# Reshaping a minibinder against a universal stress protein

The binder covered a mixed surface on a universal stress protein from an Acidimicrobiaceae bacterium: an exposed, largely hydrophobic β-strand edge, a helix bearing acidic side chains, and the loops around them. All structures and binding outcomes here came from computation, and nothing was measured in the laboratory.

Target sequence: MTDVKFTDFKVPHTGVVLVGTDGSDGAARAVAFAADEAKARGAKLMVAHSWFIPNFGYGSAYVAPVTDIENAAKEILDKILTQAKAEYPDLAIEGRLLEGTPGVRLCEIAEKEAEVVVIGTRGHGSFTSLLLGSVSSYVLHHSPVPVLLVRPEVDQS

Starting binder, 65 residues: SNYRGALYFDLNGNEYLEARRKGTKGPAITRKITEEDEDEEALLREFEELLDSGDDEALERFLRR

Here is the predicted structure of the unmutated complex.
Amino acid sequence: MTDVKFTDFKVPHTGVVLVGTDGSDGAARAVAFAADEAKARGAKLMVAHSWFIPNFGYGSAYVAPVTDIENAAKEILDKILTQAKAEYPDLAIEGRLLEGTPGVRLCEIAEKEAEVVVIGTRGHGSFTSLLLGSVSSYVLHHSPVPVLLVRPEVDQS
Amino acid sequence: SNYRGALYFDLNGNEYLEARRKGTKGPAITRKITEEDEDEEALLREFEELLDSGDDEALERFLRR
Repeated sequence: MTDVKFTDFKVPHTGVVLVGTDGSDGAARAVAFAADEAKARGAKLMVAHSWFIPNFGYGSAYVAPVTDIENAAKEILDKILTQAKAEYPDLAIEGRLLEGTPGVRLCEIAEKEAEVVVIGTRGHGSFTSLLLGSVSSYVLHHSPVPVLLVRPEVDQS
Repeated sequence: SNYRGALYFDLNGNEYLEARRKGTKGPAITRKITEEDEDEEALLREFEELLDSGDDEALERFLRR
């Protein structure tokens, strides 16, 4: 079964700003940036969160607890969405839970549904000392739509 | 600063500095990074400093160069 669908030149994209989150360091600030970007564009925000099925060495006496891992990922996404909806009550926000390679899945969704992808950096919030994780690096190289690369904002309070 | 800043990468491999005023609708202010910008690290440093400074007019002038 081939699951690849290429609606490569579907125009217009419906005004969706896509942000990927791995639940780590810069992700919350990238979501906030993406939400403000979506609001400025008159677009909706889509928050994608990816999870993996770990390789437990099949053939052992144990079966991998896939449902527990998936449920943990859902909880991460739900928490992010709850916070975003509380902070941006007038913004259309939806979530997408993805199993698989995060960069690949982000690019697949972006191709079908997004006008722009927002990704964050790691590190101290400097464009000049930029540290890209493997997901951000993949998206920059392969994204089928424009990319906004954002730094974490420094907490000023 | 009243602006949020980002690097914008289009589908042709072009890179831009981008700033959008917080809480507003409409387009961002962008500046394309060209081959004539020989010291990209210095350019990014100036952009970052202007974002952090809160001098919105200086940032706007910088982006319009």

The binder's first strand paired with the target's edge through backbone hydrogen bonds, from L7 to target L149 and from F9 to target V147. Binder R4 and R20 formed salt bridges with D36 and E37 of the target helix, while the binder's own helix lay against target S126, F127, T128 and R151. Each design added substitutions to the best design so far and was compared with it.

## The paired strand and the loop around target F127

The first design combined L7F, L11R and K22L, and predicted binding moved sharply downward. Binder L7 had rested against target F127 and L149, L11 against target P144, V145 and P146, and K22 had only grazed the target. No reliable complex emerged. Extra bulk at position 7 or a charge beside the prolines may have disturbed the pairing.

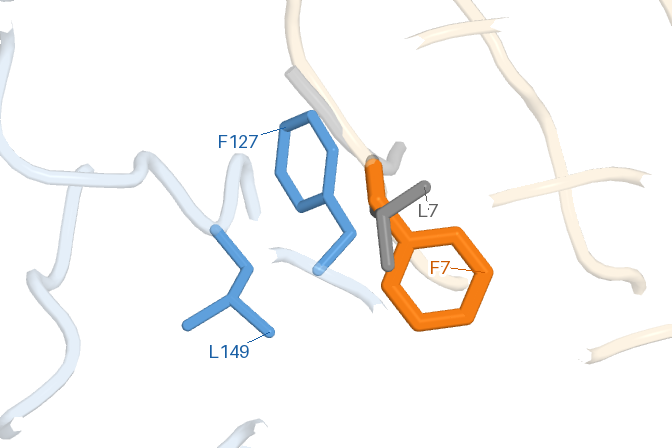
L7F overlaid on the earlier pose near target F127 and L149, with the old side chain gray, the new one orange and target residues blue. The close-ups each come from a single predicted structure, whose polar contacts are dashed; the discussion ignores those that don't recur across predictions.

With F9Y, D10N and R20P, modelled binding also went far down, and the binder's placement became uncertain. Its F9 had nestled against target L140 and L149, while D10 was peripheral. Proline could not replace R20's salt bridge to target E37 and generally fits strands poorly, making it a plausible culprit.

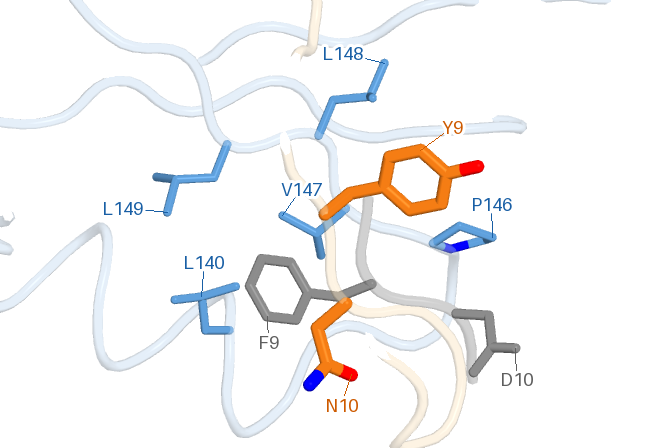
F9Y and D10N overlaid on the earlier pose near target L140, P146, V147 and L149.

The model indicated that L11A, K25P and E48D strengthened the interface, and this became the best design so far. Binder E48 had touched and hydrogen-bonded to target S126. The shorter D48 hydrogen-bonded to the backbone of target F127 and T128 and formed a salt bridge with target R151.

Meanwhile, binder A11 gave up most of the leucine's contacts, P25 no longer reached target A40, and E41 left target T128. A better-placed carboxylate is thus the likeliest source of the gain, though it was never tested alone.

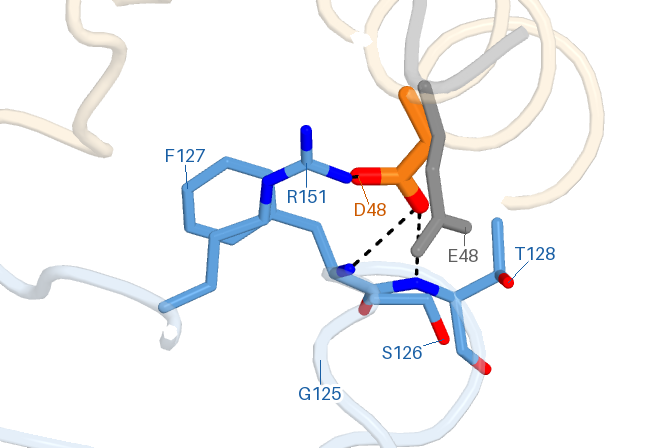
E48D beside target S126, F127, T128 and R151.

Placed in this new background, F9Y, E18A and D48H shifted predicted binding unfavorably. Binder Y9 kept the phenylalanine's contacts, and A18 removed a negative charge near target E37. However, H48 merely leaned on target R151, without the aspartate's polar bonds. The binder moved, and its L7, L44 and F47 all lost target F127, suggesting that D48 had helped hold that loop against them.

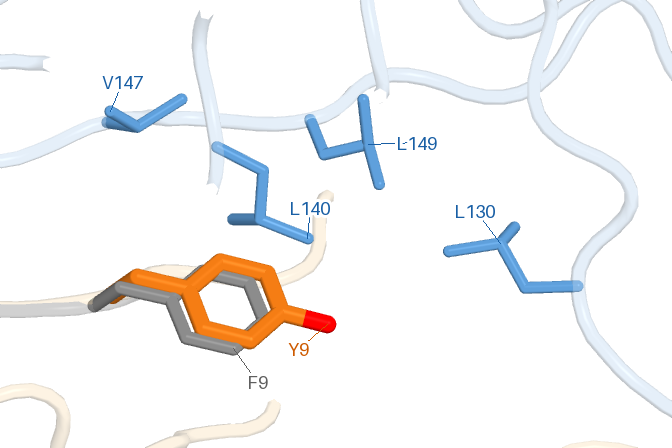
F9Y among target L130, L140, V147 and L149.

For computed binding, Y8E, K22V and D52T were very harmful, leaving no dependable pose. Binder Y8 had covered target P146 and L148, a nonpolar patch ill suited to glutamate. The other substitutions removed the partners for salt bridges from binder K22 to target E153 and binder D52 to target R151.

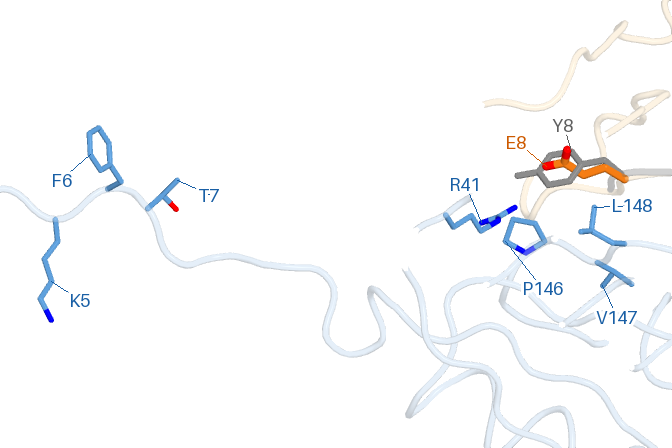
Y8E with target R41, P146, V147 and L148.

After R4K, L44I and D48P, predicted binding fell steeply and the complex could not be resolved. Lysine kept the charge with which binder R4 had met target D36, but not the flat guanidinium group. Isoleucine changed the shape that had fitted target F127 and T128. Proline, perhaps most disruptive, removed the D48 carboxylate and could have kinked the binder's helix.

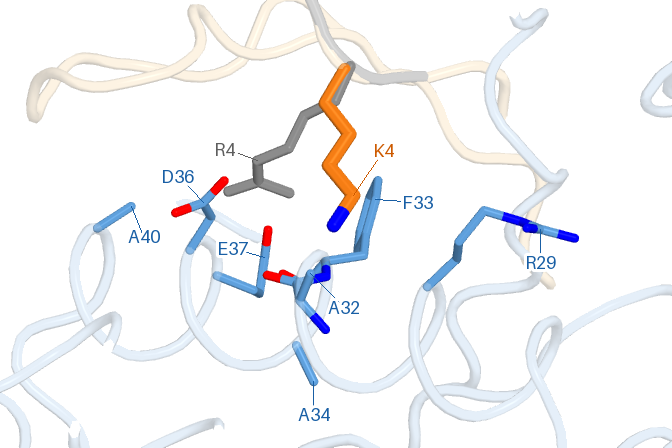
R4K overlaid on the earlier pose near target F33, D36 and E37.

Making L7K, D10G and A11V sent modelled binding far down, with no convincing placement. Binder D10 and A11 had only brushed target P146, but L7 had lain against target F127 and L149. A charge is costly in such nonpolar surroundings, and glycine may also have loosened the strand.

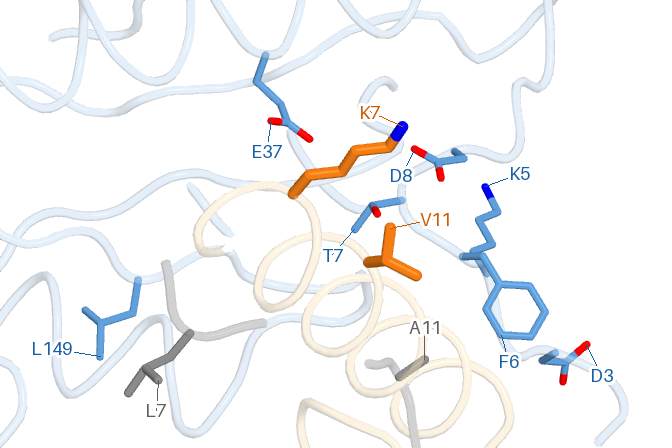
L7K and A11V overlaid on the earlier pose, with target F6, E37 and L149 among the residues drawn.

According to the model, A11F, D48M and D52S greatly weakened the interface, and the pose was unreliable. Binder position 11 regained bulk near target P146, while both aspartates that had paired with target R151 disappeared. Neither methionine nor serine could offset that positive charge, which probably mattered.

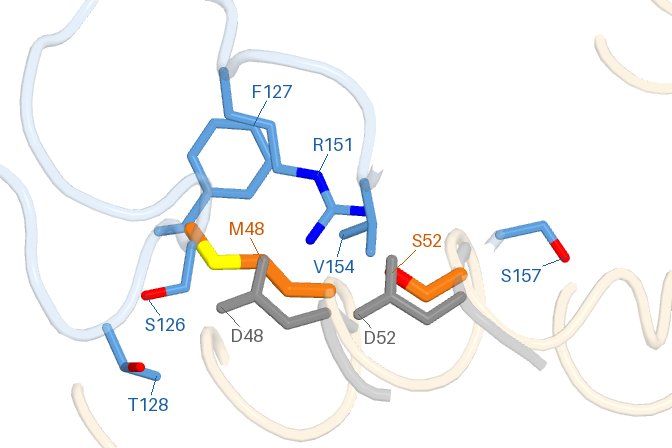
D48M and D52S overlaid on the earlier pose near target S126, F127, T128 and R151.

## The acidic helix and the contacts around target R151

R4Y, L7M and P27K together lowered predicted binding. Binder Y4 still lay on target F33 but lost the salt bridge to target D36. Binder M7 kept target F127 and the backbone bond to target L149, without the leucine's side-chain fit there, and position 27 stayed clear of the target. A new backbone bond from binder G5 to target R151 and closer contact between binder A11 and target P146 apparently did not compensate.

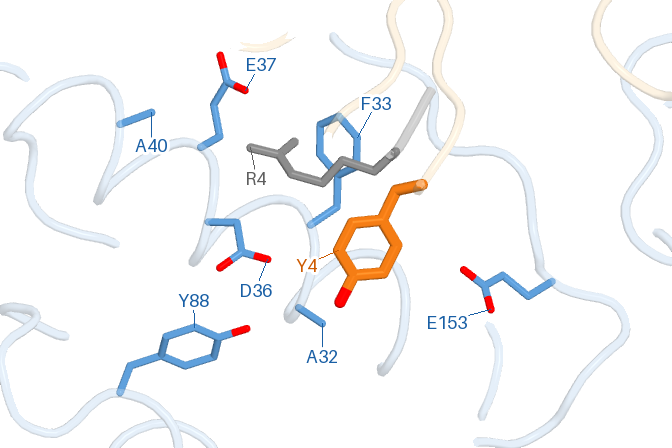
R4Y beside target F33, D36 and E37.

A11M, N12T and L44R were strongly detrimental to computed binding, and no trustworthy arrangement was found. Binder A11 and N12 had contributed little contact, whereas L44 had rested on target F127 and T128. Arginine put a charge at that hydrophobic contact, not far from target R151, which could explain the loss.

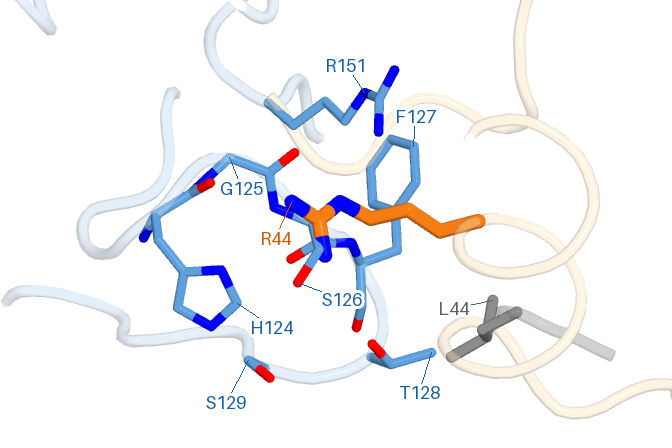
L44R overlaid on the earlier pose near target F127, T128 and R151.

With R4H, L51N and D52S, the model's estimate of binding moved downward. Binder H4 kept target F33 but offered target D36 a hydrogen bond in place of a salt bridge. Binder N51 and S52 gave up the nonpolar contact and salt bridge to target R151. The binder settled differently, gaining contacts with target R151 and F33 elsewhere, but its L7, L44 and F47 again came away from target F127.

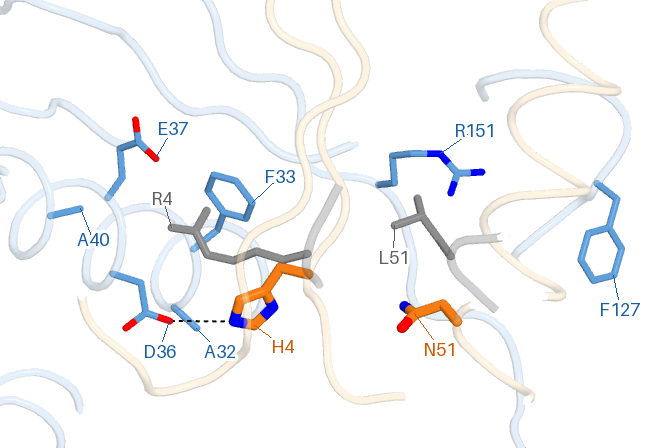
R4H and L51N with target F33, D36, F127 and R151.

Introducing F9W, E18N and D48L drove predicted binding far down. Binder W9 preserved the contacts with target L140, V147 and L149, and N18 reached target L148. Binder L48 touched target F127 and R151 but could make none of the aspartate's polar bonds. Binder L44 and F47 lost target F127, and L51 lost target R151, so hydrophobic contact at position 48 seemed a poor replacement.

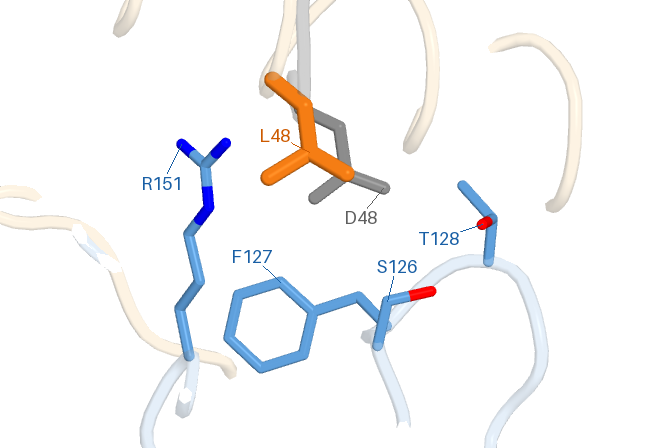
D48L beside target S126, F127, T128 and R151.

The model judged that R4E, L7V and E18I weakened the interface. Binder E4 stayed on target F33 but now faced target D36 with a repelling charge. The smaller V7 kept its backbone bond while losing side-chain contact with target L149, and binder K22 lost its salt bridge to target E153. Binder I18, Y8 and A28 picked up target F6, and binder Y16 met target V4, apparently too little to balance these losses.

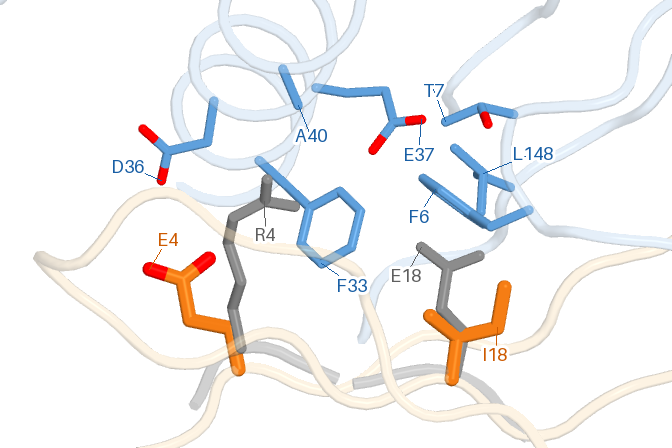
R4E and E18I with target F6, F33, D36 and E37.

R4N, R20L and L51Y shifted computed binding very unfavorably. Binder N4 still touched target F33 and Y51 still touched target R151, but the salt bridges to target D36 and E37 were gone. The binder took up another position, with its Y8 reaching target R41 and V116, its E40 reaching target H141, and its L7 losing its fit against target F127 and L149. The arginines may therefore have helped orient it.

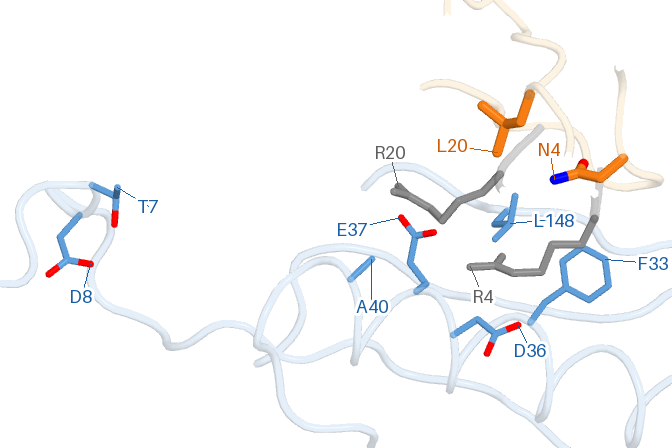
R4N and R20L with target F33, D36, E37, A40 and L148.

## The strand edge and its flanking loops

For predicted binding, G5N, Y8E and D10E were severely harmful, and the binder found no clear position. Its G5 and D10 had made only glancing contacts. As in the earlier Y8E design, a carboxylate replaced the ring over target P146 and L148, a shared change that pointed toward position 8 without isolating it.

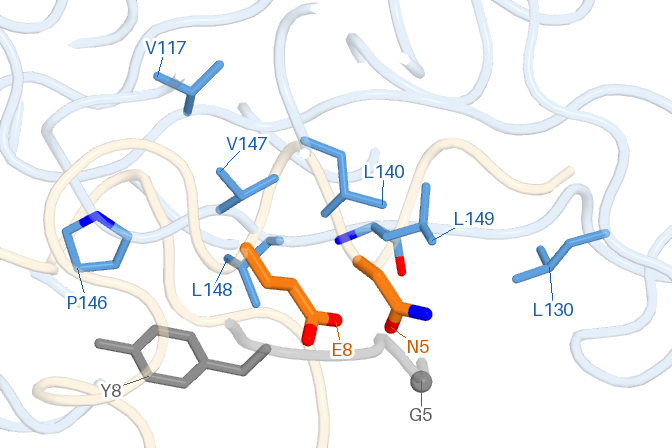
Y8E and G5N overlaid on the earlier pose near target P146, V147, L148 and L149.

After R21K, G23N and L44Y, modelled binding moved upward, making this the best design so far. Binder K21, like the arginine, stayed off the target, and N23 just reached target D36. Binder Y44 met the same target F127 and T128 as the leucine, and binder G26 gained a backbone hydrogen bond to target A40. The broad ring may have covered the loop better, or the changes near position 23 may have reshaped the binder's own loop.

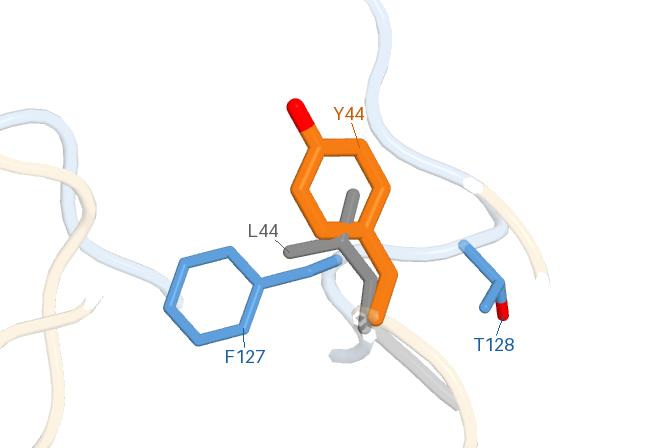
L44Y against target F127 and T128.

Adding Y8T, R20N and L51Q to that design made predicted binding drop steeply, with no credible complex. Threonine offered less cover for target P146 and L148, asparagine lacked the charge to pair with target E37, and glutamine replaced a nonpolar neighbor of target R151. Any of these could have contributed.

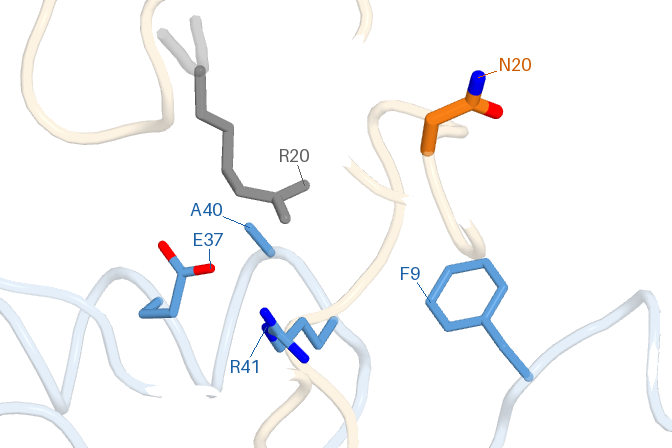
R20N overlaid on the earlier pose near target E37, A40 and R41.

The model suggested that G5A, G26E and A28G left binding about where it was, so they were not kept. Binder A5 gained contact with target F127 and R151, including a backbone bond to the latter, while E26 lost the backbone bond to target A40 and position 28 stayed clear. Elsewhere, new contacts with target A32, F33 and V150 came as binder R4 lost its salt bridge to target E37 and binder L7 its fit against target L149. Gains and losses seemed to cancel.

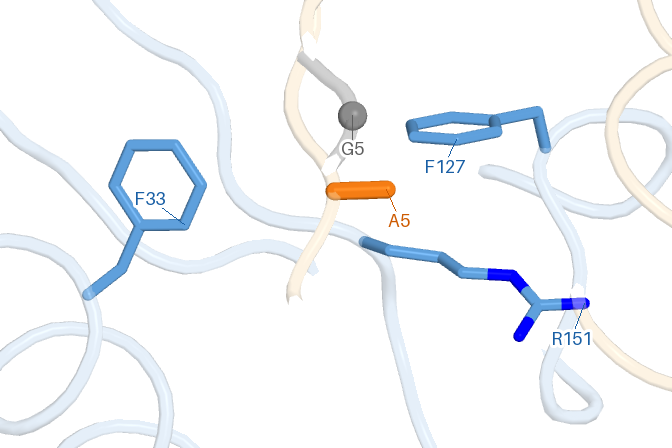
G5A beside target F33, F127 and R151.

## The whole interface

The overall best design carried L11A, K25P and E48D together with R21K, G23N and L44Y. It was predicted to bind far better than the starting binder, with a confidently modelled interface.

Final binder: SNYRGALYFDANGNEYLEARKKNTPGPAITRKITEEDEDEEALYREFDELLDSGDDEALERFLRR

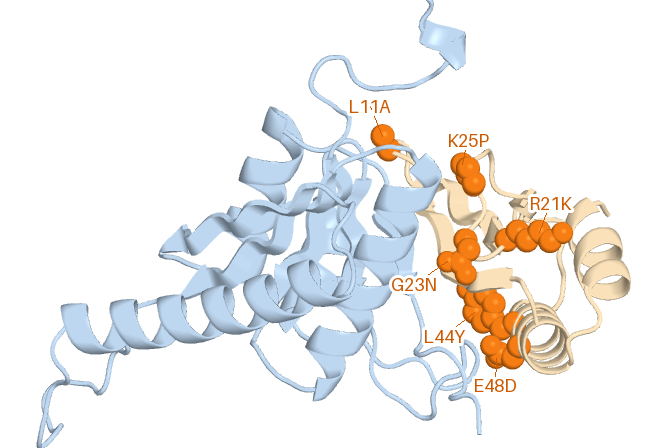
The final complex, with the target pale blue, the binder pale orange and side chains that differ from the start as orange spheres.

Because substitutions always came in groups, the preferences at single positions remain inferences. Along the target's V147–L149 edge, the predictions favored a paired binder strand with leucine at 7, aromatic rings at 8 and 9, and a small residue at 11. Facing the target helix, they favored arginines at binder positions 4 and 20 to meet D36 and E37, with positions 4 and 6 covering target F33.

On the other side, they favored enclosing target F127 with binder L7, Y44 and F47. Aspartate at binder position 48 suited both that loop's backbone and target R151, supported by binder L51 and D52. They argued against charges at binder positions 7, 8 and 44, proline within the binder's strands or helix, and giving up the salt bridges on either flank.